# Fitting a helical minibinder to a DUF5615 surface

This site posed a familiar chemical problem: greasy side chains lay right beside charged ones, so a binder had to cover the former without leaving the latter short of water or a partner. The target was a DUF5615 domain-containing protein from the Patescibacteria group.

Target sequence: MTLFLLDENLSPHLAIWLRHLGYAAKVARETNLKGRSDEDVVRWAQKHKAVILTSDLDFGEFFYGKSLGAFGVIILRSRSQGIDSFKKILKTLHAGKVLKDKRLISSLLVADENNYRWRKFNIE

Starting binder, 63 residues: FRMTPALRRELRELLGQVFEAQDRLGPSTDPAAHAEYDAIFERVMDEMDEAVRRARREERRRQ

This is the structural model for those sequences.
């Protein structure tokens, strides 16, 4: 079962909604990560084999910078930044069985309401 | 390996190109627009990989 870690900027209601779809989900503020750096969030996700859900572009930099090692992150992009837009994106990923793919824990996925693309972490 | 502020800024600028392309091309229903986005995504990801590889080679050379 995939565990998702929602960063502080995402609504906690999104985590509740993901749980109704059968996924494990935690919001960063509900853990010991409140007020912690993005690096701390990545380390927590690595330790717990969680996929980070965020609207923050910094995680893309951390992913490709390779300074922290492999981790999984979905960057949700929406002009409205509203929970309905994020739900729509996640519904599409769920229907495509992307959210259950074990490769997500080592991938960068960029998604909006229209499409998504992803790339696996390359250690070399 | 440590990511320098300059490398971090370069990666952010490269990712910005993906996000701009997604915003401009994503709403279209035209398969050509989606193919253009695909190409931009892959090119930018390759450029980010190369920027990191270059930085790692430079760090090893100084050691």
């Amino acid at each position: 079962m995939t565990l998702f870690l929602l960063d502080e900027n995402l609504s906690p209601h999104l985590a509740i909604w993901l749980r109704h779809l059968g996924y494990a989900a935690k919001v960063a503020r509900e853990t010991n990560l409140k007020g912690r750096s993005d690096e701390d969030v990545v380390r927590w996700a690595q330790k717990h084999k969680a996929v980070i859900l965020t609207s923050d572009l910094d995680f893309g930099e951390f992913f490709y910078g390779k300074s922290l090692g492999a981790f999984g992150v979905i960057i949700l992009r929406s002009r409205s930044q509203g929970i309905d837009s994020f739900k729509k994106i996640l519904k599409t990923l769920h229907a495509g069985k992307v959210l259950k793919d074990k490769r997500l824990i080592s991938s960068l996925l960029v998604a909006d309401e229209n499409n998504y693309r992803w790339r696996k972490f390359n250690i070399e | 390996f440590r990511m320098t502020p300059a490398l971090r800024r370069e990666l952010r600028e490269l990712l910005g190109q993906v996000f701009e392309a997604q915003d401009r091309l994503g709403p279209s229903t035209d398969p050509a627009a989606h193919a253009e986005y695909d190409a931009i995504f892959e090119r930018v990801m390759d450029e980010m990989d190369e920027a990191v590889r270059r930085a790692r080679r430079e760090e090893r050379r100084r050691q």

Every structure here was predicted, and every verdict on binding was computed from those models, not measured. Two binder helices lay against the target, and each trial mutated the best design so far, which I'll call the parent sequence.

## Trial 1: P27D+Y37F

On the binder, loop residue P27 grazed target N114, while Y37 in the second helix rested on target N115 and R117. With P27D+Y37F, the binder was predicted to rank above the parent sequence, and both mutations were carried forward.

D27 settled against N114, F37 kept R117, and binder Q22, L25 and G26 gained contacts with N115. A better-seated loop may explain the gain, though neither mutation was tested alone.

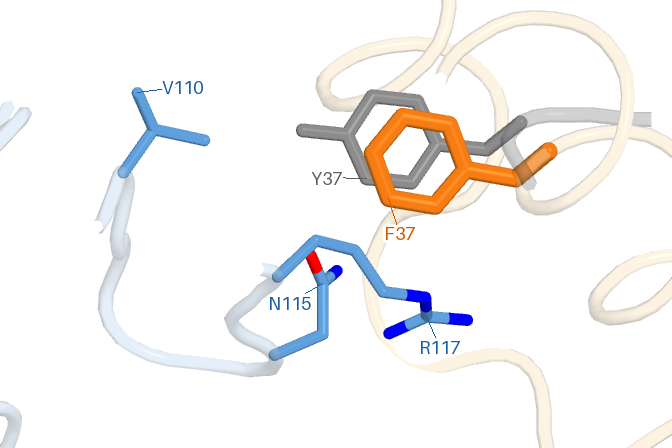
Y37F beside target V110, N115 and R117, with the old side chain gray, the new one orange and the target blue. Here and below, any dashes link polar atoms that lie close in one sampled model; only those that persist from model to model count as bonds in the text.

## Trial 2: Q22M

Q22, in the binder's first helix, hydrogen-bonded to target R77 and N115. The Q22M form performed on a par with the parent sequence in the prediction and was not kept.

Methionine lay across target V110, A111, D112 and N115, so added packing probably just repaid the lost hydrogen bonds.

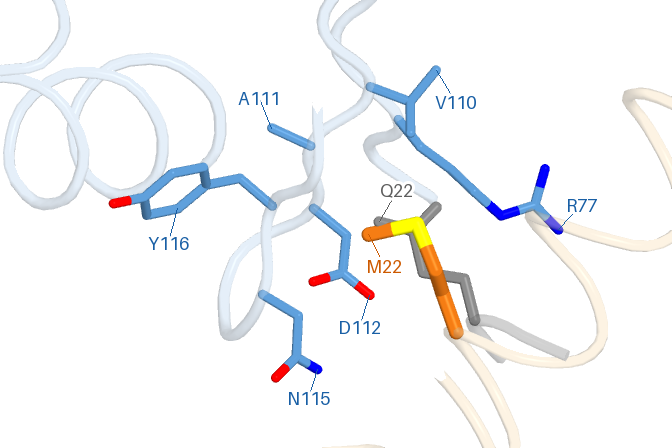
Q22M among target R77, V110, A111, D112 and N115.

## Trial 3: Q22M+I40L

The same exchange of hydrogen-bonding glutamine came with a mutation at binder I40, which had no lasting target contact. With Q22M+I40L, predicted binding held steady, and the parent sequence stayed.

M22 packed as before, and L40 remained off the interface.

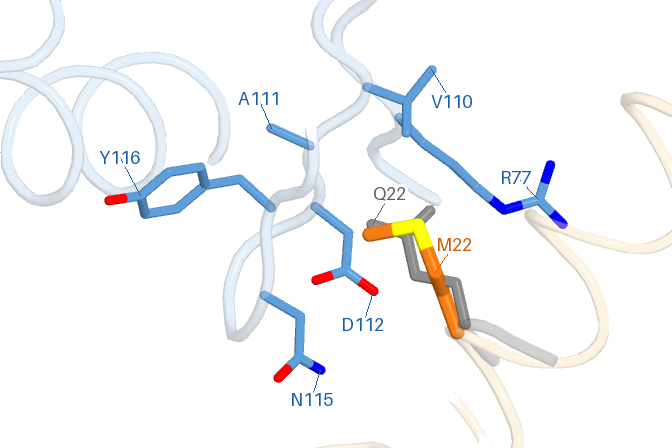
Q22M with target R77, V110, D112 and N115.

## Trial 4: M3L+F19L+Q22M

Binder M3 brushed target E61 and G65, F19 leaned on target L57, R77 and V110, and Q22 still held its hydrogen bonds. Following M3L+F19L+Q22M, the complex showed improved predicted binding, and this became the parent sequence.

L3 met target F62 and G65, L19 retained L57 and R77, and M22 covered the V110 patch. Since Q22M alone had been neutral, the gain presumably needed at least one leucine; perhaps a smaller residue 19 suited methionine one helical turn away.

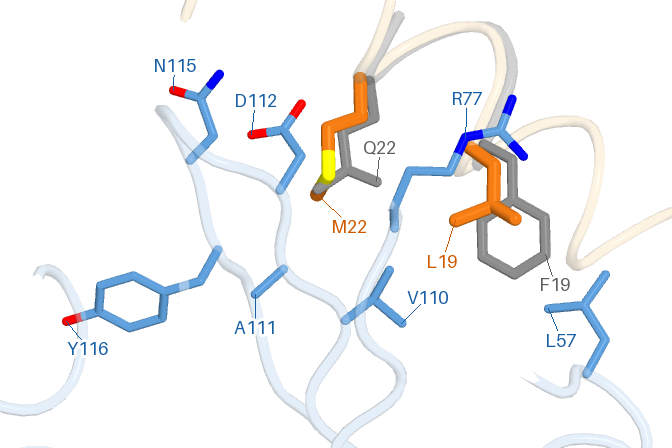
Q22M and F19L against target L57, R77, V110 and D112.

## Trial 5: L3F

Binder L3 sat against target F62 and G65. With L3F, the binder was expected to rank alongside the parent sequence, so leucine stayed.

The ring added target E61, while binder R12 slipped off target L57. Extra bulk apparently bought nothing overall.

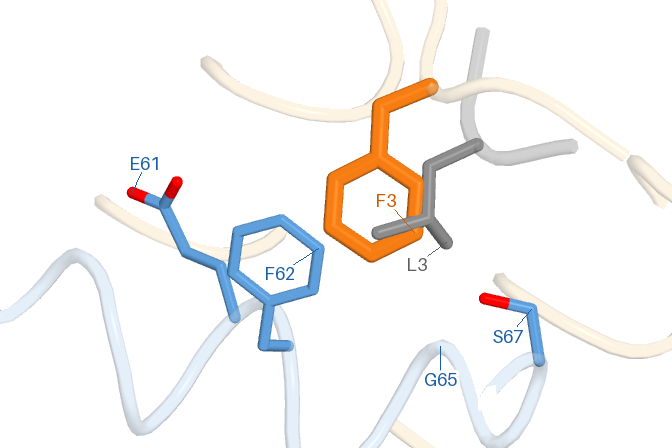
L3F near target E61, F62 and G65.

## Trial 6: D49E

D49, in the binder's second helix, touched target Y64 and formed a salt bridge with target K66. The D49E form was computed to perform better than the parent sequence, and replaced it.

Glutamate switched partners, pairing with target R119, lying along F121, N122 and I123, and hydrogen-bonding to the N122 backbone. The charge was unchanged, so the likely advantage was reach: one more methylene brought the target's C-terminal tail within range.

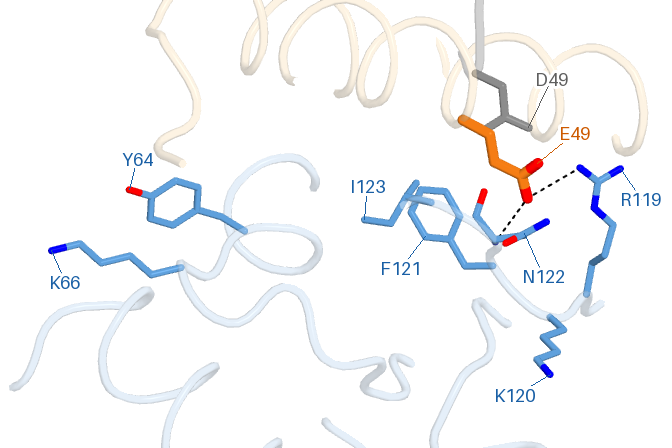
D49E with target Y64, K66, R119, F121, N122 and I123.

## Trial 7: R12H+E13R+E42K

Binder R12 and E42 formed salt bridges with target D58 and R119, respectively; E13 had no regular partner. With R12H+E13R+E42K, modelled binding held steady, and none was retained.

H12 touched target L57 and hydrogen-bonded to target E61, R13 stayed clear, and K42 hardly reached R119. Either the bridges mattered little or new contacts offset their loss.

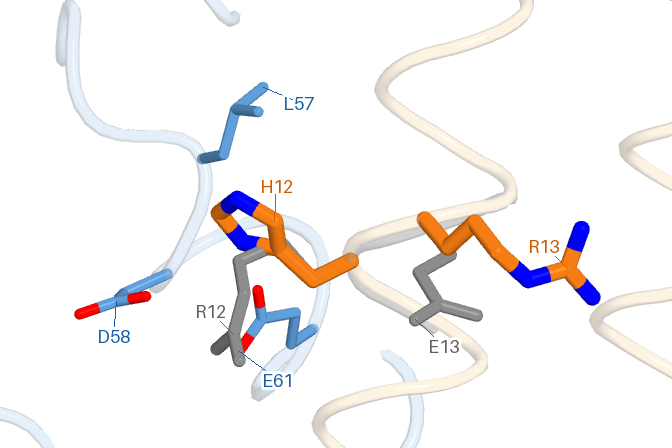
R12H and E13R opposite target L57, D58 and E61.

## Trial 8: R12H

Here only the arginine paired with target D58 changed. Following R12H, the complex showed unchanged predicted binding, leaving the parent sequence in place.

Histidine again found target L57 and E61, plausibly an even trade.

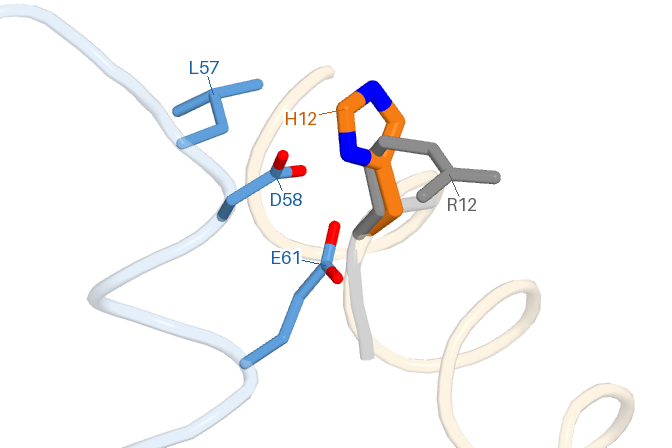
R12H beside target L57, D58 and E61.

## Trial 9: R12E

This mutation reversed the charge facing target D58. With R12E, the binder was predicted to rank level with the parent sequence, and arginine stayed.

E12 lay against D58, acid beside acid. That tolerance suggested the original bridge was worth little, perhaps because water screened it.

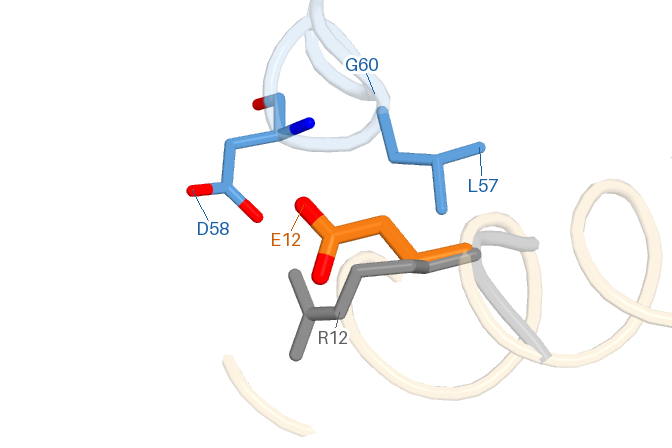
R12E near target L57, D58 and G60.

## Trial 10: E42D

Binder E42 paired with target R119. The E42D form performed about as well as the parent sequence in the model and was set aside.

The shorter acid kept the bridge, so reach did not seem limiting here.

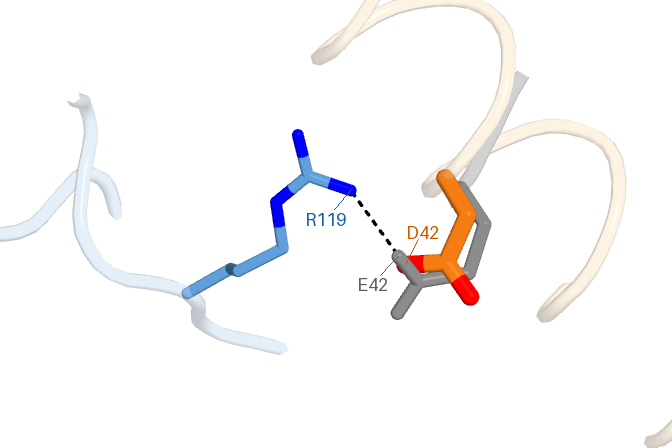
E42D facing target R119.

## Trial 11: G26A+H34F

The backbone of binder G26 hydrogen-bonded to target N115, and binder H34 to target R117. With G26A+H34F, predicted binding weakened, and the pair was dropped.

A26 preserved the backbone bond, but F34 lost the bond to R117 and only skimmed N115. That loss, or strain from replacing a flexible loop glycine, could have been responsible.

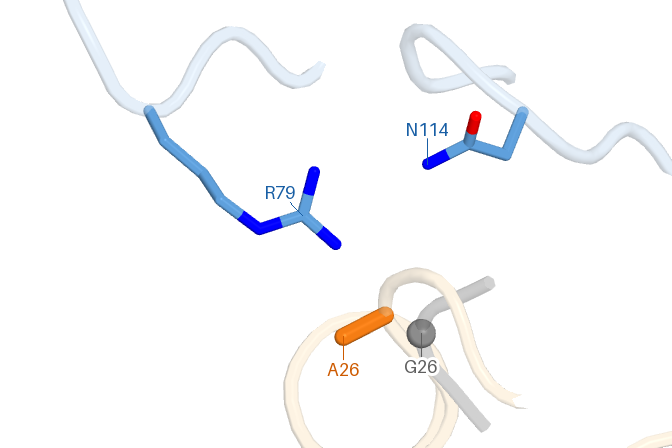
G26A near target R79 and N114.

## Trial 12: F1Y+L19E+M22R

Binder F1 lightly touched the target loop around Y64. Binder L19 covered target L57, R77 and V110, and M22 covered target V110, A111 and D112. Following F1Y+L19E+M22R, the complex showed severely impaired predicted binding, and the variant was discarded.

No reliable placement emerged. Burying charges against a largely nonpolar patch was a plausible cause, though the mutations were not separated.

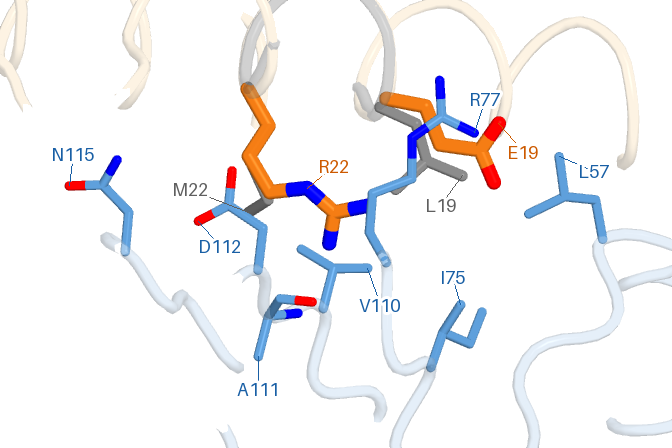
M22R and L19E laid onto the parent's pose, near target L57, I75, R77 and V110.

## Trial 13: L3F

In the parent sequence carrying E49, binder L3 rested on target Y64. With L3F, the binder was predicted to rank alongside that parent, which stayed.

F3 reached target G60, F63 and Y64. Its shifting partners suggested a loosely anchored terminus.

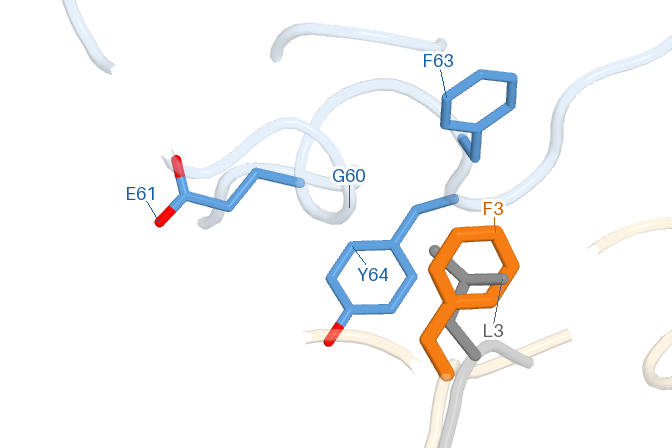
L3F among target G60, E61, F63 and Y64.

## Trial 14: R2K

Binder R2 formed a salt bridge with target E39. The R2K form was computed to perform on a par with the parent sequence and was not adopted.

Lysine lost the bridge and merely brushed target Y64, implying that this pairing contributed little.

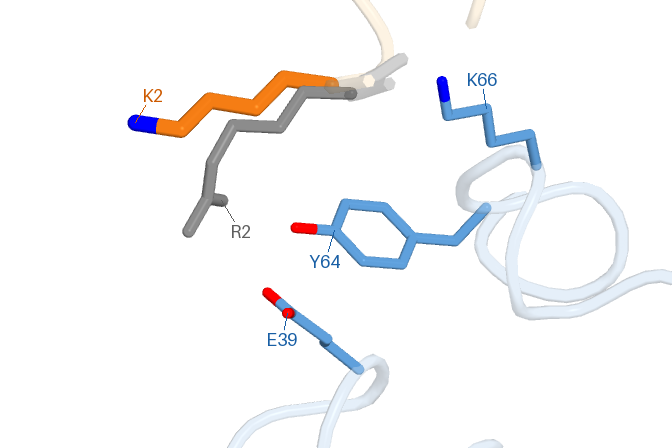
R2K with target E39, Y64 and K66.

## Trial 15: L3M+D27S+E42K

Binder L3 lay on target Y64, D27 grazed target N114, and E42 paired with target R119. With L3M+D27S+E42K, expected binding held steady, and the parent sequence remained.

M3 touched target E61 and Y64, while S27 and K42 made only glancing contacts. Binder D46 and E49 also paired with R119, which may have made E42 dispensable.

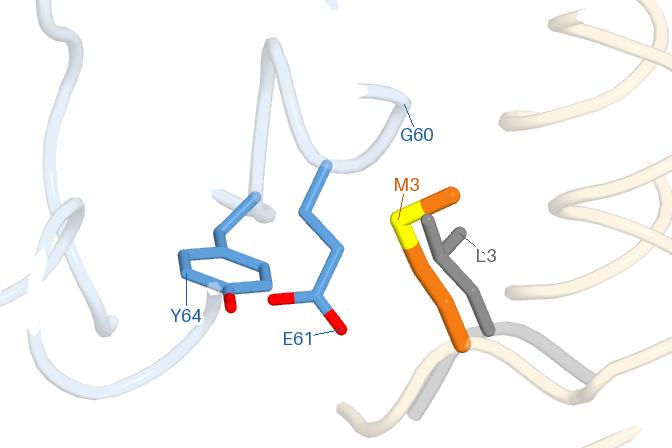
L3M beside target G60, E61 and Y64.

## Trial 16: R8N+M22E+V52M

Binder R8 scarcely met target E61, M22 covered target V110 through D112, and V52 touched target I123. Following R8N+M22E+V52M, predicted binding was greatly impaired, and the parent sequence stood.

The binder could not be positioned with confidence. One suspect was E22, an acid introduced beside nonpolar V110 and acidic D112, but the other mutations may have contributed.

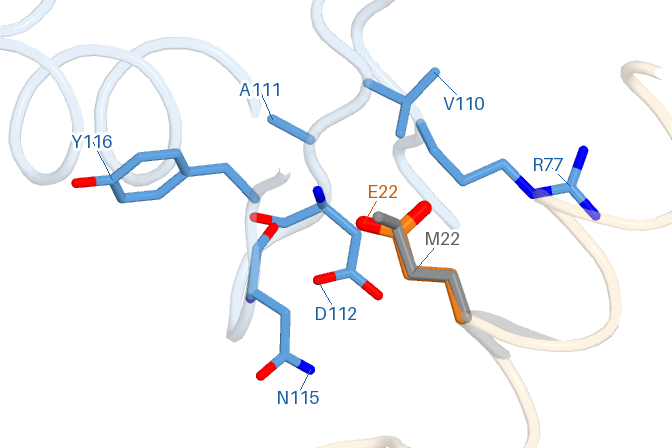
M22E laid onto the parent's pose, near target R77, V110 and D112.

## Trial 17: M22G+F41I

Binder M22 and F41 converged on target V110 from different helices, with F41 also spanning target R117, W118 and R119. With M22G+F41I, the binder was predicted to rank far below the parent sequence and was dropped.

Its placement was uncertain. Shrinking both side chains probably hollowed out the interface, and glycine may also have loosened the helix.

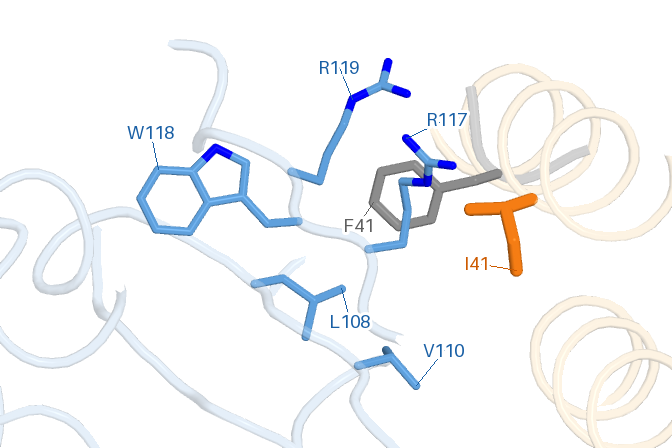
F41I with target L108, V110, R117, W118 and R119.

## Trial 18: L19W+L25M

Binder L19 nestled against target L57, R77 and V110, and L25 against target N115. The L19W+L25M form performed far worse than the parent sequence in the prediction and was rejected.

Both residues kept their partners, and W19 added target I75 as binder L15 lost it. These contacts did not explain so large a drop, though crowding by tryptophan was possible.

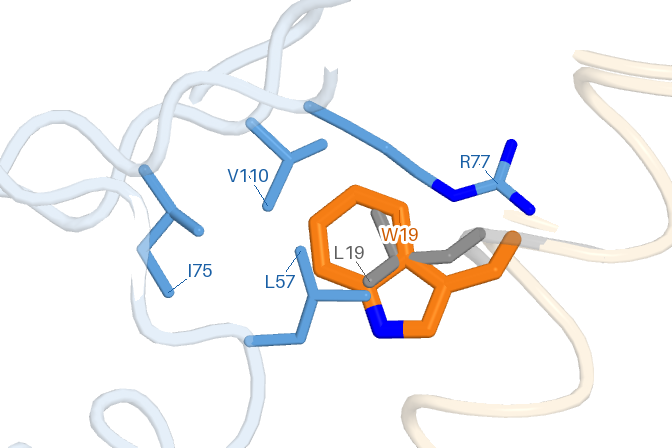
L19W against target L57, I75, R77 and V110.

## Trial 19: M22P

Binder M22 lay over target V110, A111 and D112. With M22P, predicted binding weakened sharply, so methionine stayed.

The model offered no trustworthy arrangement. Proline lacks the backbone NH that a helix uses, so it likely distorted the helix while also removing methionine's packing.

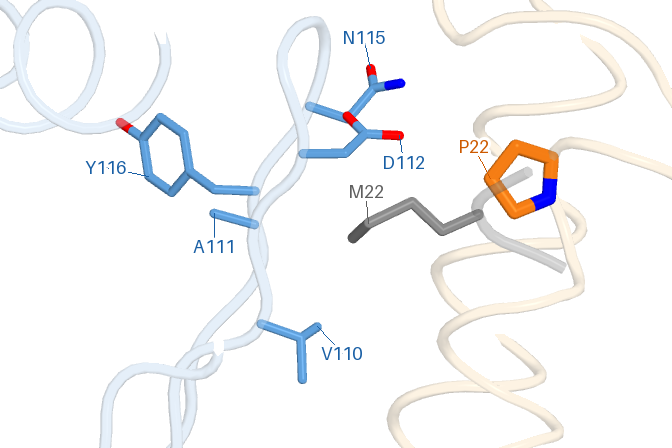
M22P laid onto the parent's pose, near target V110, A111, D112 and N115.

## The resulting design and what the predictions favored

The best design came from trial 6 and carried M3L+F19L+Q22M+P27D+Y37F+D49E. It was predicted to bind far better than the start, with a confidently modelled interface.

Final sequence: FRLTPALRRELRELLGQVLEAMDRLGDSTDPAAHAEFDAIFERVMDEMEEAVRRARREERRRQ

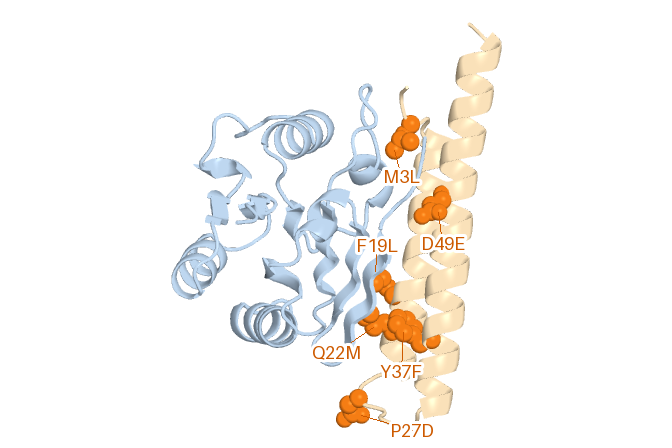
The whole final complex, with the target pale blue, the binder pale orange and side chains that differ from the start as orange spheres.

So what did this target want? The predictions favored a nonpolar center: leucine at binder position 19, methionine at 22 and phenylalanine at 41, gathered around target V110. Binder L15, M45 and M48 extended that surface, though they were never varied.

Around this center, the favored design set binder D23 against target R77 and R79, binder H34, F37 and D38 against target R117, and its loop against target N115. The clearest single gain was glutamate at binder position 49, long enough to engage target R119 and the tail beyond it. Binder positions 2, 3, 12 and 42 were forgiving, so a visible salt bridge was not always a valuable one.

The predictions argued against proline at binder position 22. Less certainly, because these mutations came in combinations, they disfavored charge at 19 or 22, tryptophan at 19, shrinking 22 and 41 together, and replacing G26 and H34 together.